The starting design is a 125-residue nanobody directed against a bacterial protein containing a flavin reductase-like domain.

Target: MSVQPVEISKAYRLLQVGSTTMISAKYDGVENVMSAAWVGLAGERKVVAYIGTQAFTRQLVEKSGYFVVQIPVVSQMATVLYAGGRSSADAPDKNDTIPFFYQPEFDLPLVAGCAGWLVCKVMPYPDIQQQHNLFMGDIVAAWSDDRVFRNGHWIFDDAPDELRTVHYVAGGQFYAIGKGSKFDHGPGQD

Starting design: QVQLVESGGGLVQTGGSLRLSCAASGRTSSIALVGWFRQAPGKEREFVSSIFWDVDQTFYANSVKGRFTISRDNAKNTVYLQMNSLKAEDTAVYYCAAQRKGRVYYHSQEKYNYWGQGTQVTVSS

A model of the two together, with the target as the first chain:
């Protein structure tokens, strides 16, 4: 094995070993979902998401001031490809084939079958939104599937493999989260 | 048109268990969600639990979490409610209900399109 240079135009893919997400939003009765690989934390209670000007979901986020981040699983690879490959403007029946549900507290569509959901309220930073397509959001609610996320921790050991998170790495390639290892660092606090 | 038939109700002692079944027939391909509601005498009907027909996701009312388990067997078009650690306040008529495909509101009884006739569960001390 040797160290090799990576072309700068492809260097961002070195970071694309993290969670694949889907972003959903709703405004004035219109809803949409898109797949999103460029979502990260900006602190323990803040999310940053890149939402390009070409994405239909961006309009809904701008108008509503909210977006939902969902964590898809292996059983949803087809849904992730479908949501990422089609715009509601180009495929108006896209949202009819994706199973949404709603929590009582929010009029925001959540994608059924995911391992986790984050409701994010857009913070008012128009300069980074306009200049860099970055939407910063406060996490105002979250839920998980407690088969794979319990007591603040991901746990996949006893769950079906189809509940493992999926990680899109470009070129149509997915990986599922792999086998875990736990290292003993003394008395744990959880 | 979807038909729902509950079974498995009965009399049981506090701390006991029962398993309810809901058999679906007709256009079951149109079902998104199957749920259980219950109505105690003199009370409003309340949400108990629900499960997606084609997605591996469930919902529970806080009053039954940890005691009740919903499951399904799609080969038999049947949804089950396993009720453990039963209490007197679980005494009610239990109704199976289904929502058609679309936007799912699992907790809102007015969103359910099809209802069974109900099965009595009585928990005695």
């Amino acid at each position: 094995m040797s160290v090799q240079p990576v072309e700068i135009s492809k260097a961002y893919r070195l970071l694309q070993v993290g969670s694949t997400t889907m972003i959903s939003a709703k405004y004035d009765g219109v809803e949409n979902v898109m797949s999103a690989a460029w979502v990260g934390l900006a602190g323990e209670r803040k999310v940053v998401a890149y939402i390009g000007t070409q994405a239909f979901t961006r309009q809904l986020v701008e108008k509503s001031g909210y977006f939902v981040v969902q964590i898809p699983v292996v059983s949803q690879m087809a849904t992730v490809l479908y949501a990422g490959g089609r715009s509601s403007a180009d495929a108006p029946d896209k949202n009819d084939t994706i199973p949404f549900f709603y929590q009582p507290e929010f009029d925001l569509p959540l994608v059924a079958g995911c391992a986790g959901w984050l409701v994010c309220k857009v913070m008012p930073y128009p300069d980074i939104q306009q200049q860099h397509n970055l939407f910063m959001g406060d996490i105002v609610a979250a839920w998980s599937d407690d088969r794979v996320f319990r007591n603040g921790h991901w746990i996949f050991d006893d769950a079906p493999d189809e509940l493992r998170t999926v990680h899109y790495v470009a070129g149509g390639q997915f990986y599922a989260i792999g086998k875990g290892s736990k290292f003993d660092h003394g008395p744990g606090q959880d | 048109q979807v038909q729902l038939v509950e079974s498995g109700g009965g009399l049981v002692q506090t701390g006991g268990s029962l398993r309810l079944s809901c058999a679906a027939s007709g256009r079951t391909s149109s079902i998104a969600l199957v749920g259980w509601f219950r109505q105690a005498p003199g009370k409003e009907r309340e949400f108990v639990s629900s499960i997606f027909w084609d997605v591996d996701q469930t919902f529970y009312a806080n009053s039954v979490k940890g005691r009740f388990t919903i499951s399904r067997d799609n080969a038999k078009n049947t949804v089950y409610l396993q009720m453990n650690s039963l209490k007197a306040e679980d005494t009610a008529v239990y109704y199976c209900a289904a929502q058609r495909k679309g936007r799912v509101y699992y907790h809102s009884q007015e969103k359910y399109n099809y209802w069974g006739q109900g099965t009595q569960v009585t928990v005695s001390s």

Residues are numbered sequentially along each chain, not by an antibody scheme. All structures and changes in binding described here come from computation, not from experiment.

The nanobody meets a target loop running from Pro99 to Pro104. From CDR2, binder Phe52, Gln57 and Phe59 gather around target Phe101. Binder Phe52 and Val55 also reach target Ala112, Gln57 contacts target Gly113 and Trp117, and Asp56 pairs with target Arg147. CDR3 lies along the loop, with binder Val104 forming backbone hydrogen bonds to target Phe100 and Tyr102. Binder Tyr105, Tyr106 and His107 meet target Tyr102, Gln103 and Pro104 respectively, while binder Arg103 forms a salt bridge with target Glu31.

Each trial mutates one binder residue and is compared with the baseline, the best design up to that point.

## Trial 1: Val55

Mutating valine 55 to serine in CDR2 leaves predicted affinity about the same. Valine packs against target Pro99 and Ala112, whereas the small, polar serine keeps no steady contact. Binder Asp56 also loses its bonds to target Arg147, but binder Gln57 gains hydrogen bonds to target Asp145 and the Cys114 backbone, which may compensate. The baseline is unchanged.

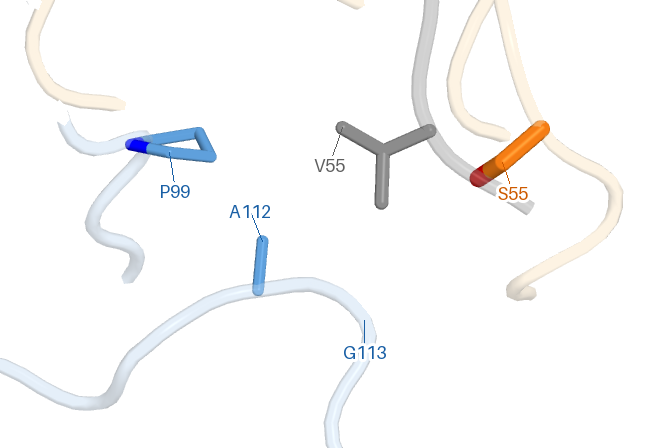
Valine 55 to serine near target Pro99, Ala112 and Gly113, with the old side chain in gray, the new one in orange and target residues in blue. These views use one predicted model apiece and draw its polar contacts as dashes; the description keeps to bonds found in a majority of the models.

## Trial 2: Gln57

With glutamine 57 changed to asparagine in CDR2, the design scores level with the baseline. The shorter amide gives up target Phe101 but still packs on Trp117 and hydrogen bonds to the Gly113 backbone, adding bonds to Asp145 and the Cys114 backbone. Binder Val55 trades target Pro99 for Gly113. Either amide seems to suit this site, and glutamine stays.

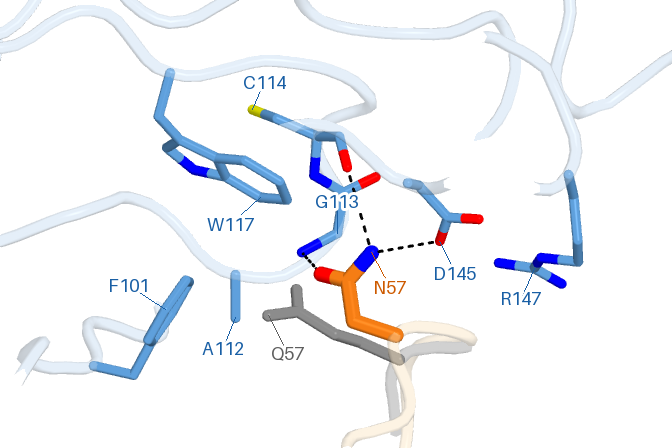
Glutamine 57 to asparagine, with target Phe101, Gly113, Cys114, Trp117 and Asp145.

## Trial 3: His107

Histidine 107 to valine, in CDR3, makes no appreciable difference to predicted binding. Both side chains rest on target Pro104, suggesting that a small hydrocarbon can supply this contact as well as the imidazole ring does. Histidine is retained.

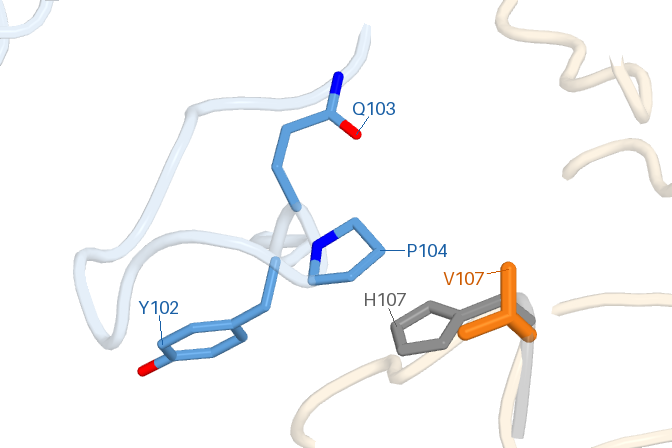
Histidine 107 to valine beside target Tyr102, Gln103 and Pro104.

## Trial 4: Phe52

When phenylalanine 52 is mutated to glycine in CDR2, predicted affinity falls steeply. The phenyl ring packs on target Phe101 and Ala112, and without it no binding mode is predicted with confidence. Removing the side chain probably leaves a gap in the hydrophobic center of the interface. The mutation is discarded.

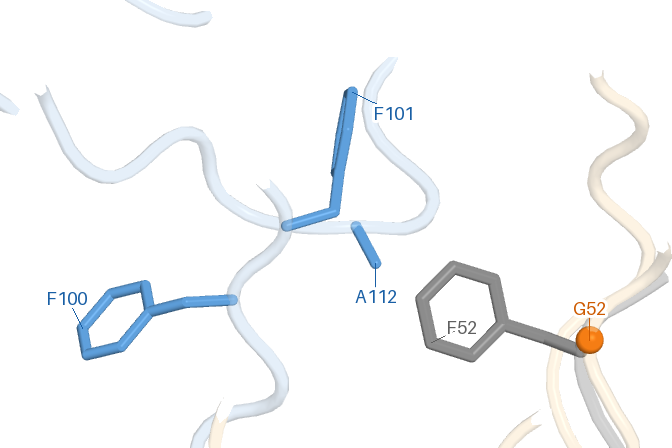
Phenylalanine 52 to glycine, with target Phe100, Phe101 and Ala112.

## Trial 5: Phe52

The mutation of phenylalanine 52 to valine scores far below the baseline. Again the complex has no reliable placement, so new contacts cannot be assigned. Valine is hydrophobic but short and branched close to the backbone, and it likely cannot span the distance to target Phe101 and Ala112. Phenylalanine remains.

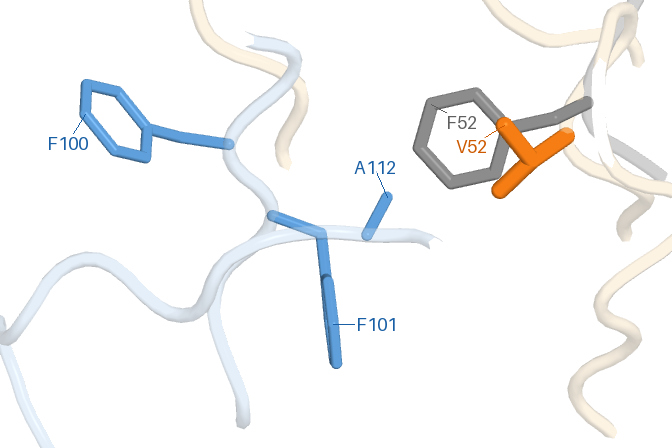
Phenylalanine 52 to valine, with target Phe100, Phe101 and Ala112.

## Trial 6: Phe59

Changing phenylalanine 59 to lysine in CDR2 gives a design expected to be a much weaker binder. The original ring lies against target Phe101, while the variant cannot be positioned confidently on the target. A flexible, charged side chain is plausibly a poor partner for that aromatic surface, although this trial cannot separate loss of the ring from gain of the charge. The baseline stands.

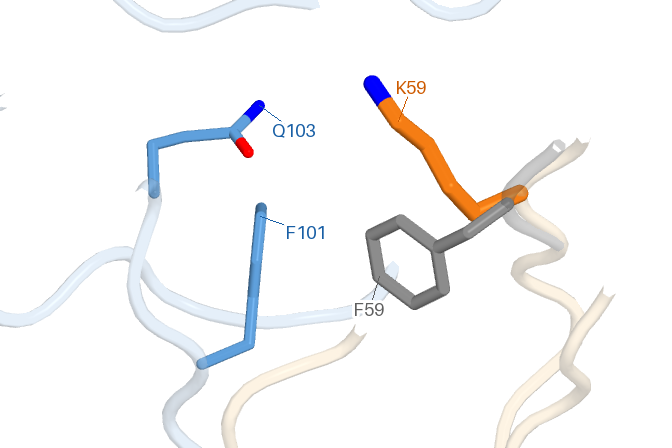
Phenylalanine 59 to lysine near target Phe101 and Gln103.

## Trial 7: Gln57

Glutamine 57 to leucine comes out far behind in the prediction and is dropped. Glutamine combines packing on target Phe101 and Trp117 with a hydrogen bond to the Gly113 backbone, and the variant yields no trustworthy arrangement. Leucine's side chain cannot hydrogen bond, and its branched end may fit badly where both amides are accommodated.

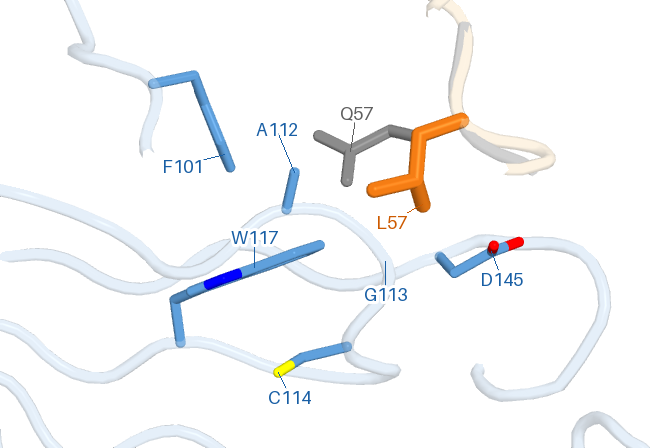
Glutamine 57 to leucine, laid onto the earlier design's pose, with target Phe101, Gly113, Trp117 and Asp145.

## Trial 8: Tyr105

Predicted affinity holds steady when tyrosine 105 in CDR3 is mutated to glutamine. The new side chain packs on target Tyr102 as the old one does, so an aromatic ring appears unnecessary for this contact. With no advantage to the mutation, tyrosine stays.

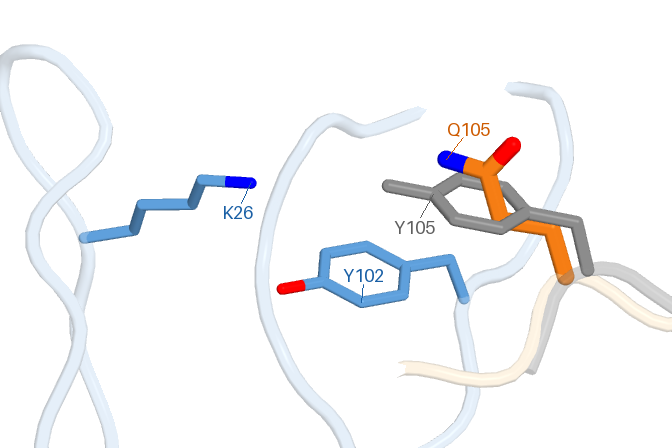
Tyrosine 105 to glutamine, with target Lys26 and Tyr102.

## Trial 9: Gln57

With glutamine 57 mutated to methionine, the design scores below the baseline. Methionine packs on target Phe101, Ala112, Gly113 and Trp117, but the hydrogen bond to the Gly113 backbone is gone. Together with the asparagine and leucine results, this suggests that extra packing does not replace a polar group here. Methionine's flexibility may explain why it loses less than leucine. It is not adopted.

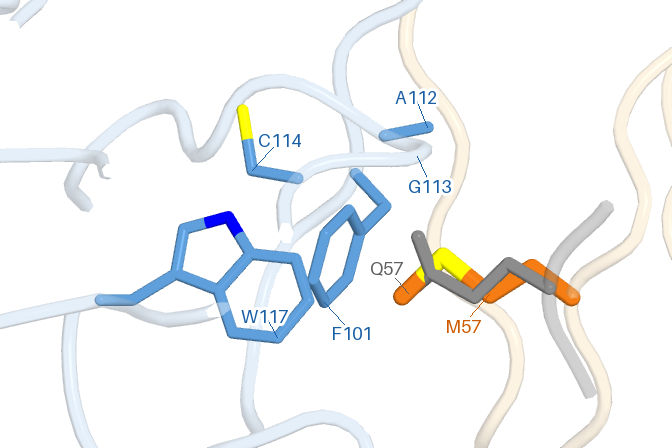
Glutamine 57 to methionine among target Phe101, Ala112, Gly113, Cys114 and Trp117.

## Trial 10: His107

Histidine 107 to tyrosine raises predicted affinity. Tyrosine keeps the contact with target Pro104 and extends it to Gln103. Aromatic rings pack well against proline, and the larger ring probably covers more of this end of the loop than histidine or valine can. The Tyr107 design becomes the baseline.

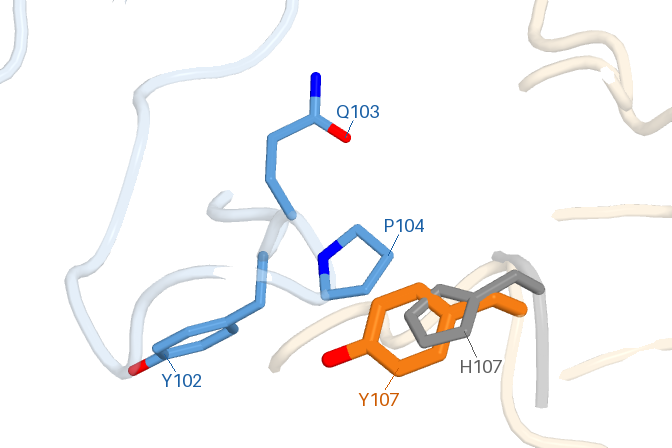
Histidine 107 to tyrosine beside target Tyr102, Gln103 and Pro104.

## Trial 11: Asp54

Mutating aspartate 54 to asparagine in CDR2 leaves the design roughly even with the new baseline in the prediction. Neither residue has a steady target contact, so the negative charge seems to matter little here. Elsewhere, binder Arg103 comes close to the similarly charged target Lys26, without an evident net cost. Aspartate is kept.

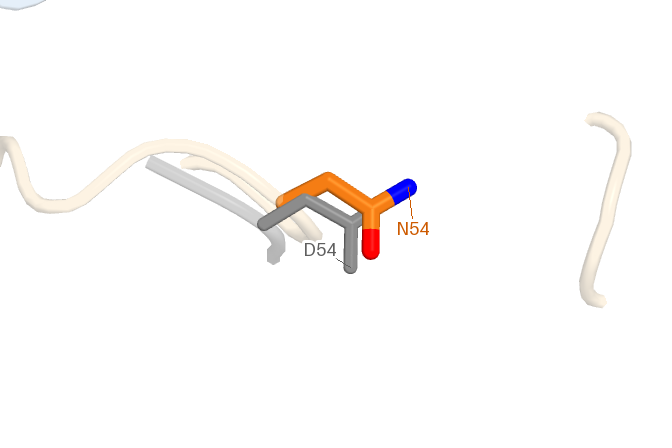
Aspartate 54 to asparagine, with no target residue close enough to be drawn.

## Trial 12: Asp56

Aspartate 56 to glutamine, also in CDR2, is expected to bind about as strongly as the baseline. The salt bridge to target Arg147 disappears, but the hydrogen bond from the binder backbone to that arginine persists. The charge pair therefore seems to add little, as is common for salt bridges that compete with water. The mutation is not carried forward.

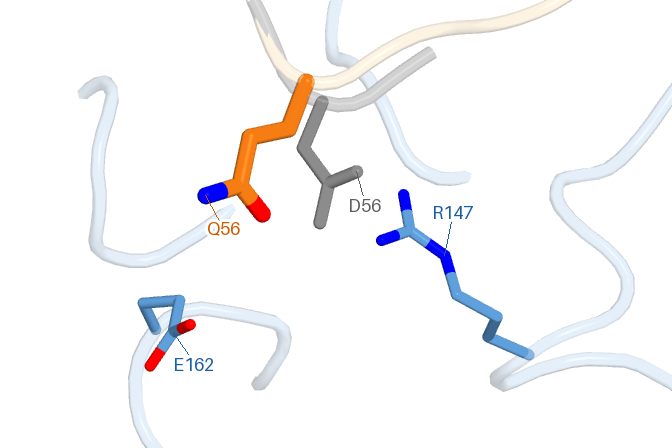
Aspartate 56 to glutamine, with target Arg147 and Glu162.

## Trial 13: Lys101

The mutation of lysine 101 to glycine in CDR3 comes out ahead in the prediction. Neither residue touches the target steadily, but neighboring binder Gly102 gains a backbone hydrogen bond to the backbone of target Phe100, while binder Tyr106 loses its packing on target Phe101. Glycine allows backbone angles that other residues disfavor, which may let CDR3 settle closer along the target loop. The baseline now carries both Gly101 and Tyr107.

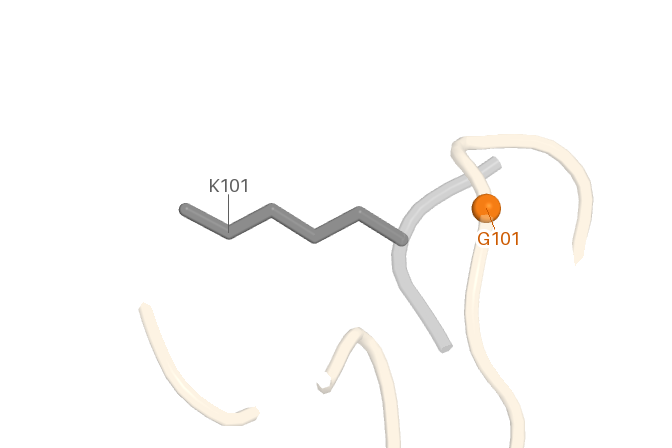
Lysine 101 to glycine, with no target residue near enough to appear.

## Trial 14: Tyr105

Predicted affinity falls when tyrosine 105 is changed to proline. Packing on target Tyr102 is lost, and the effects spread. Binder Arg103 shifts its packing from target Glu31 to Asp96 and hydrogen bonds to the Ile98 backbone, and binder Tyr106 regains target Phe101. In CDR2, Gln57 loses target Phe101 and Asp56 loses its backbone bond to target Arg147. Proline's rigid ring probably distorts CDR3 next to its backbone pairing. Tyrosine is retained.

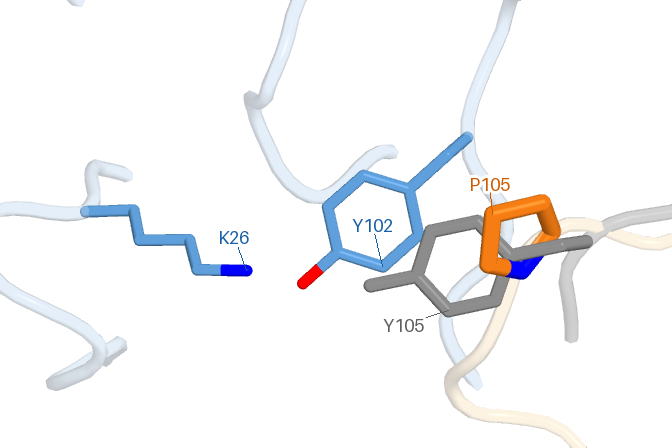
Tyrosine 105 to proline, with target Lys26 and Tyr102.

## Trial 15: Tyr105

Tyrosine 105 to glutamate gives a design expected to be a weaker binder. Glutamate still packs on target Tyr102, while binder Arg103 moves near target Lys26, an approach seen without penalty in trial 11. The contacts thus do not clearly explain the decline. Because the similarly sized glutamine was tolerated in an earlier baseline, the cost may lie in partly burying a negative charge. The baseline is unchanged.

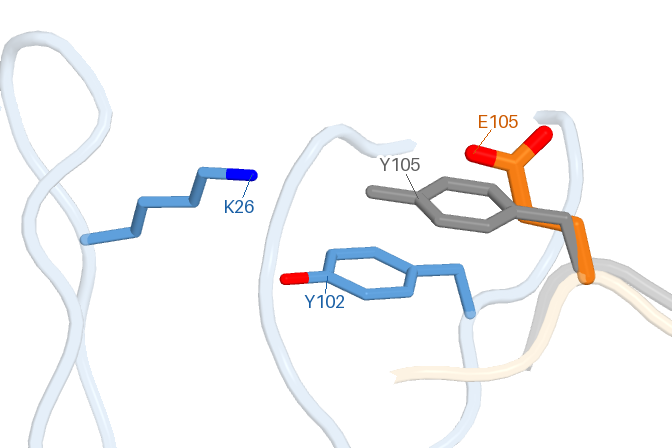
Tyrosine 105 to glutamate, with target Lys26 and Tyr102.

## Trial 16: Tyr107

With tyrosine 107 mutated to glutamate, the design scores below the baseline. Tyrosine covers target Gln103 and Pro104, whereas glutamate only grazes Pro104. Binder Tyr106 recovers its packing on target Phe101, evidently too little to compensate. This uncharged patch appears to favor a broad ring over a carboxylate, and tyrosine stays.

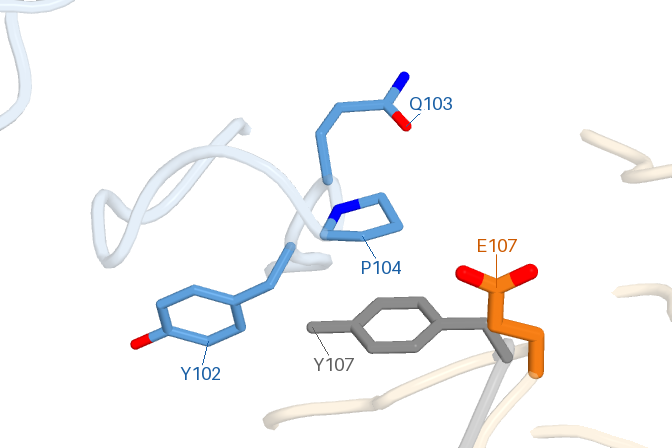
Tyrosine 107 to glutamate beside target Tyr102, Gln103 and Pro104.

## Trial 17: Phe52

Phenylalanine 52 to leucine leaves predicted affinity essentially unchanged. Leucine makes only light contact with target Phe101 and Ala112, and CDR2 adjusts around it. Binder Val55 and Gln57 both pack on target Gly113, Gln57 loses target Phe101 but bonds to the Cys114 backbone, and Asp56 loses its salt bridge to target Arg147. Leucine may have just enough bulk to preserve the site, unlike glycine and valine in the starting design. Phenylalanine is kept.

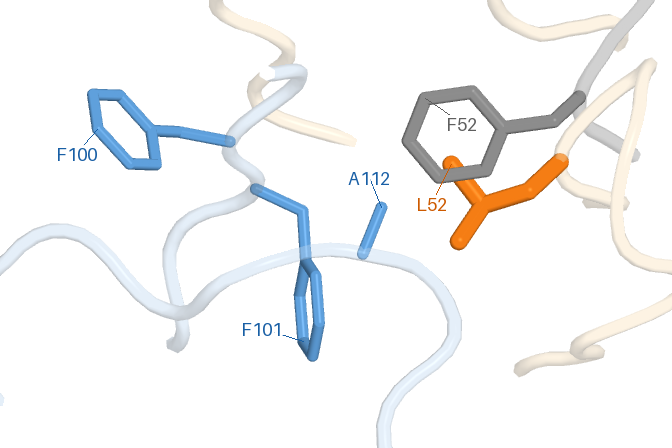
Phenylalanine 52 to leucine, with target Phe100, Phe101 and Ala112.

## The final design and what the target favors

The best design carries two CDR3 mutations, lysine 101 to glycine and histidine 107 to tyrosine. It scores far above the starting design, and its interface is predicted with moderate confidence.

Final design: QVQLVESGGGLVQTGGSLRLSCAASGRTSSIALVGWFRQAPGKEREFVSSIFWDVDQTFYANSVKGRFTISRDNAKNTVYLQMNSLKAEDTAVYYCAAQRGGRVYYYSQEKYNYWGQGTQVTVSS

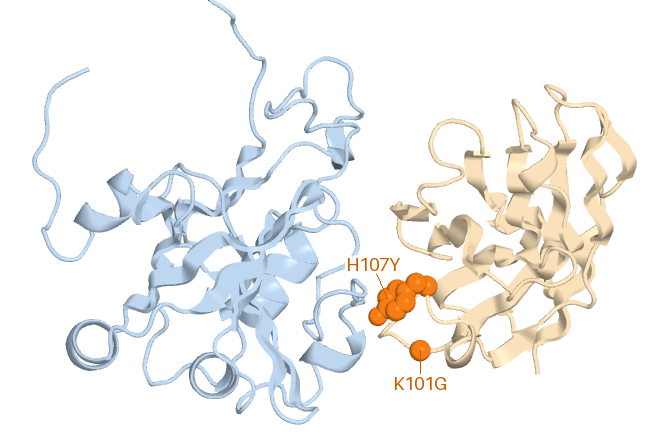
The final complex, with the target in pale blue, the binder in pale orange and the side chains that differ from the start as orange spheres.

The predictions favor a binder that surrounds target Phe101 and follows the backbone of its loop. In CDR2, binder position 52 needs a large hydrophobic side chain, phenylalanine or leucine, and position 59 does far better with phenylalanine than with lysine. Position 57 favors an amide able to hydrogen bond to the target Gly113 backbone. Binder positions 54, 55 and 56 each tolerate the polar replacement tried.

In CDR3, binder Gly102 and Val104 pair with the target backbone at Phe100 and Tyr102, apparently helped by glycine at binder position 101. Position 105 accepts tyrosine or glutamine against target Tyr102, and position 107 favors tyrosine over target Gln103 and Pro104. Binder Arg103 forms salt bridges with target Glu31 and Asp96 in the final model, although neither it nor Val104 or Tyr106 is tested by mutation.

The changes the predictions disfavor are small residues at binder position 52, lysine at 59, nonpolar replacements for the amide at 57, proline at 105, and glutamate at 105 or 107.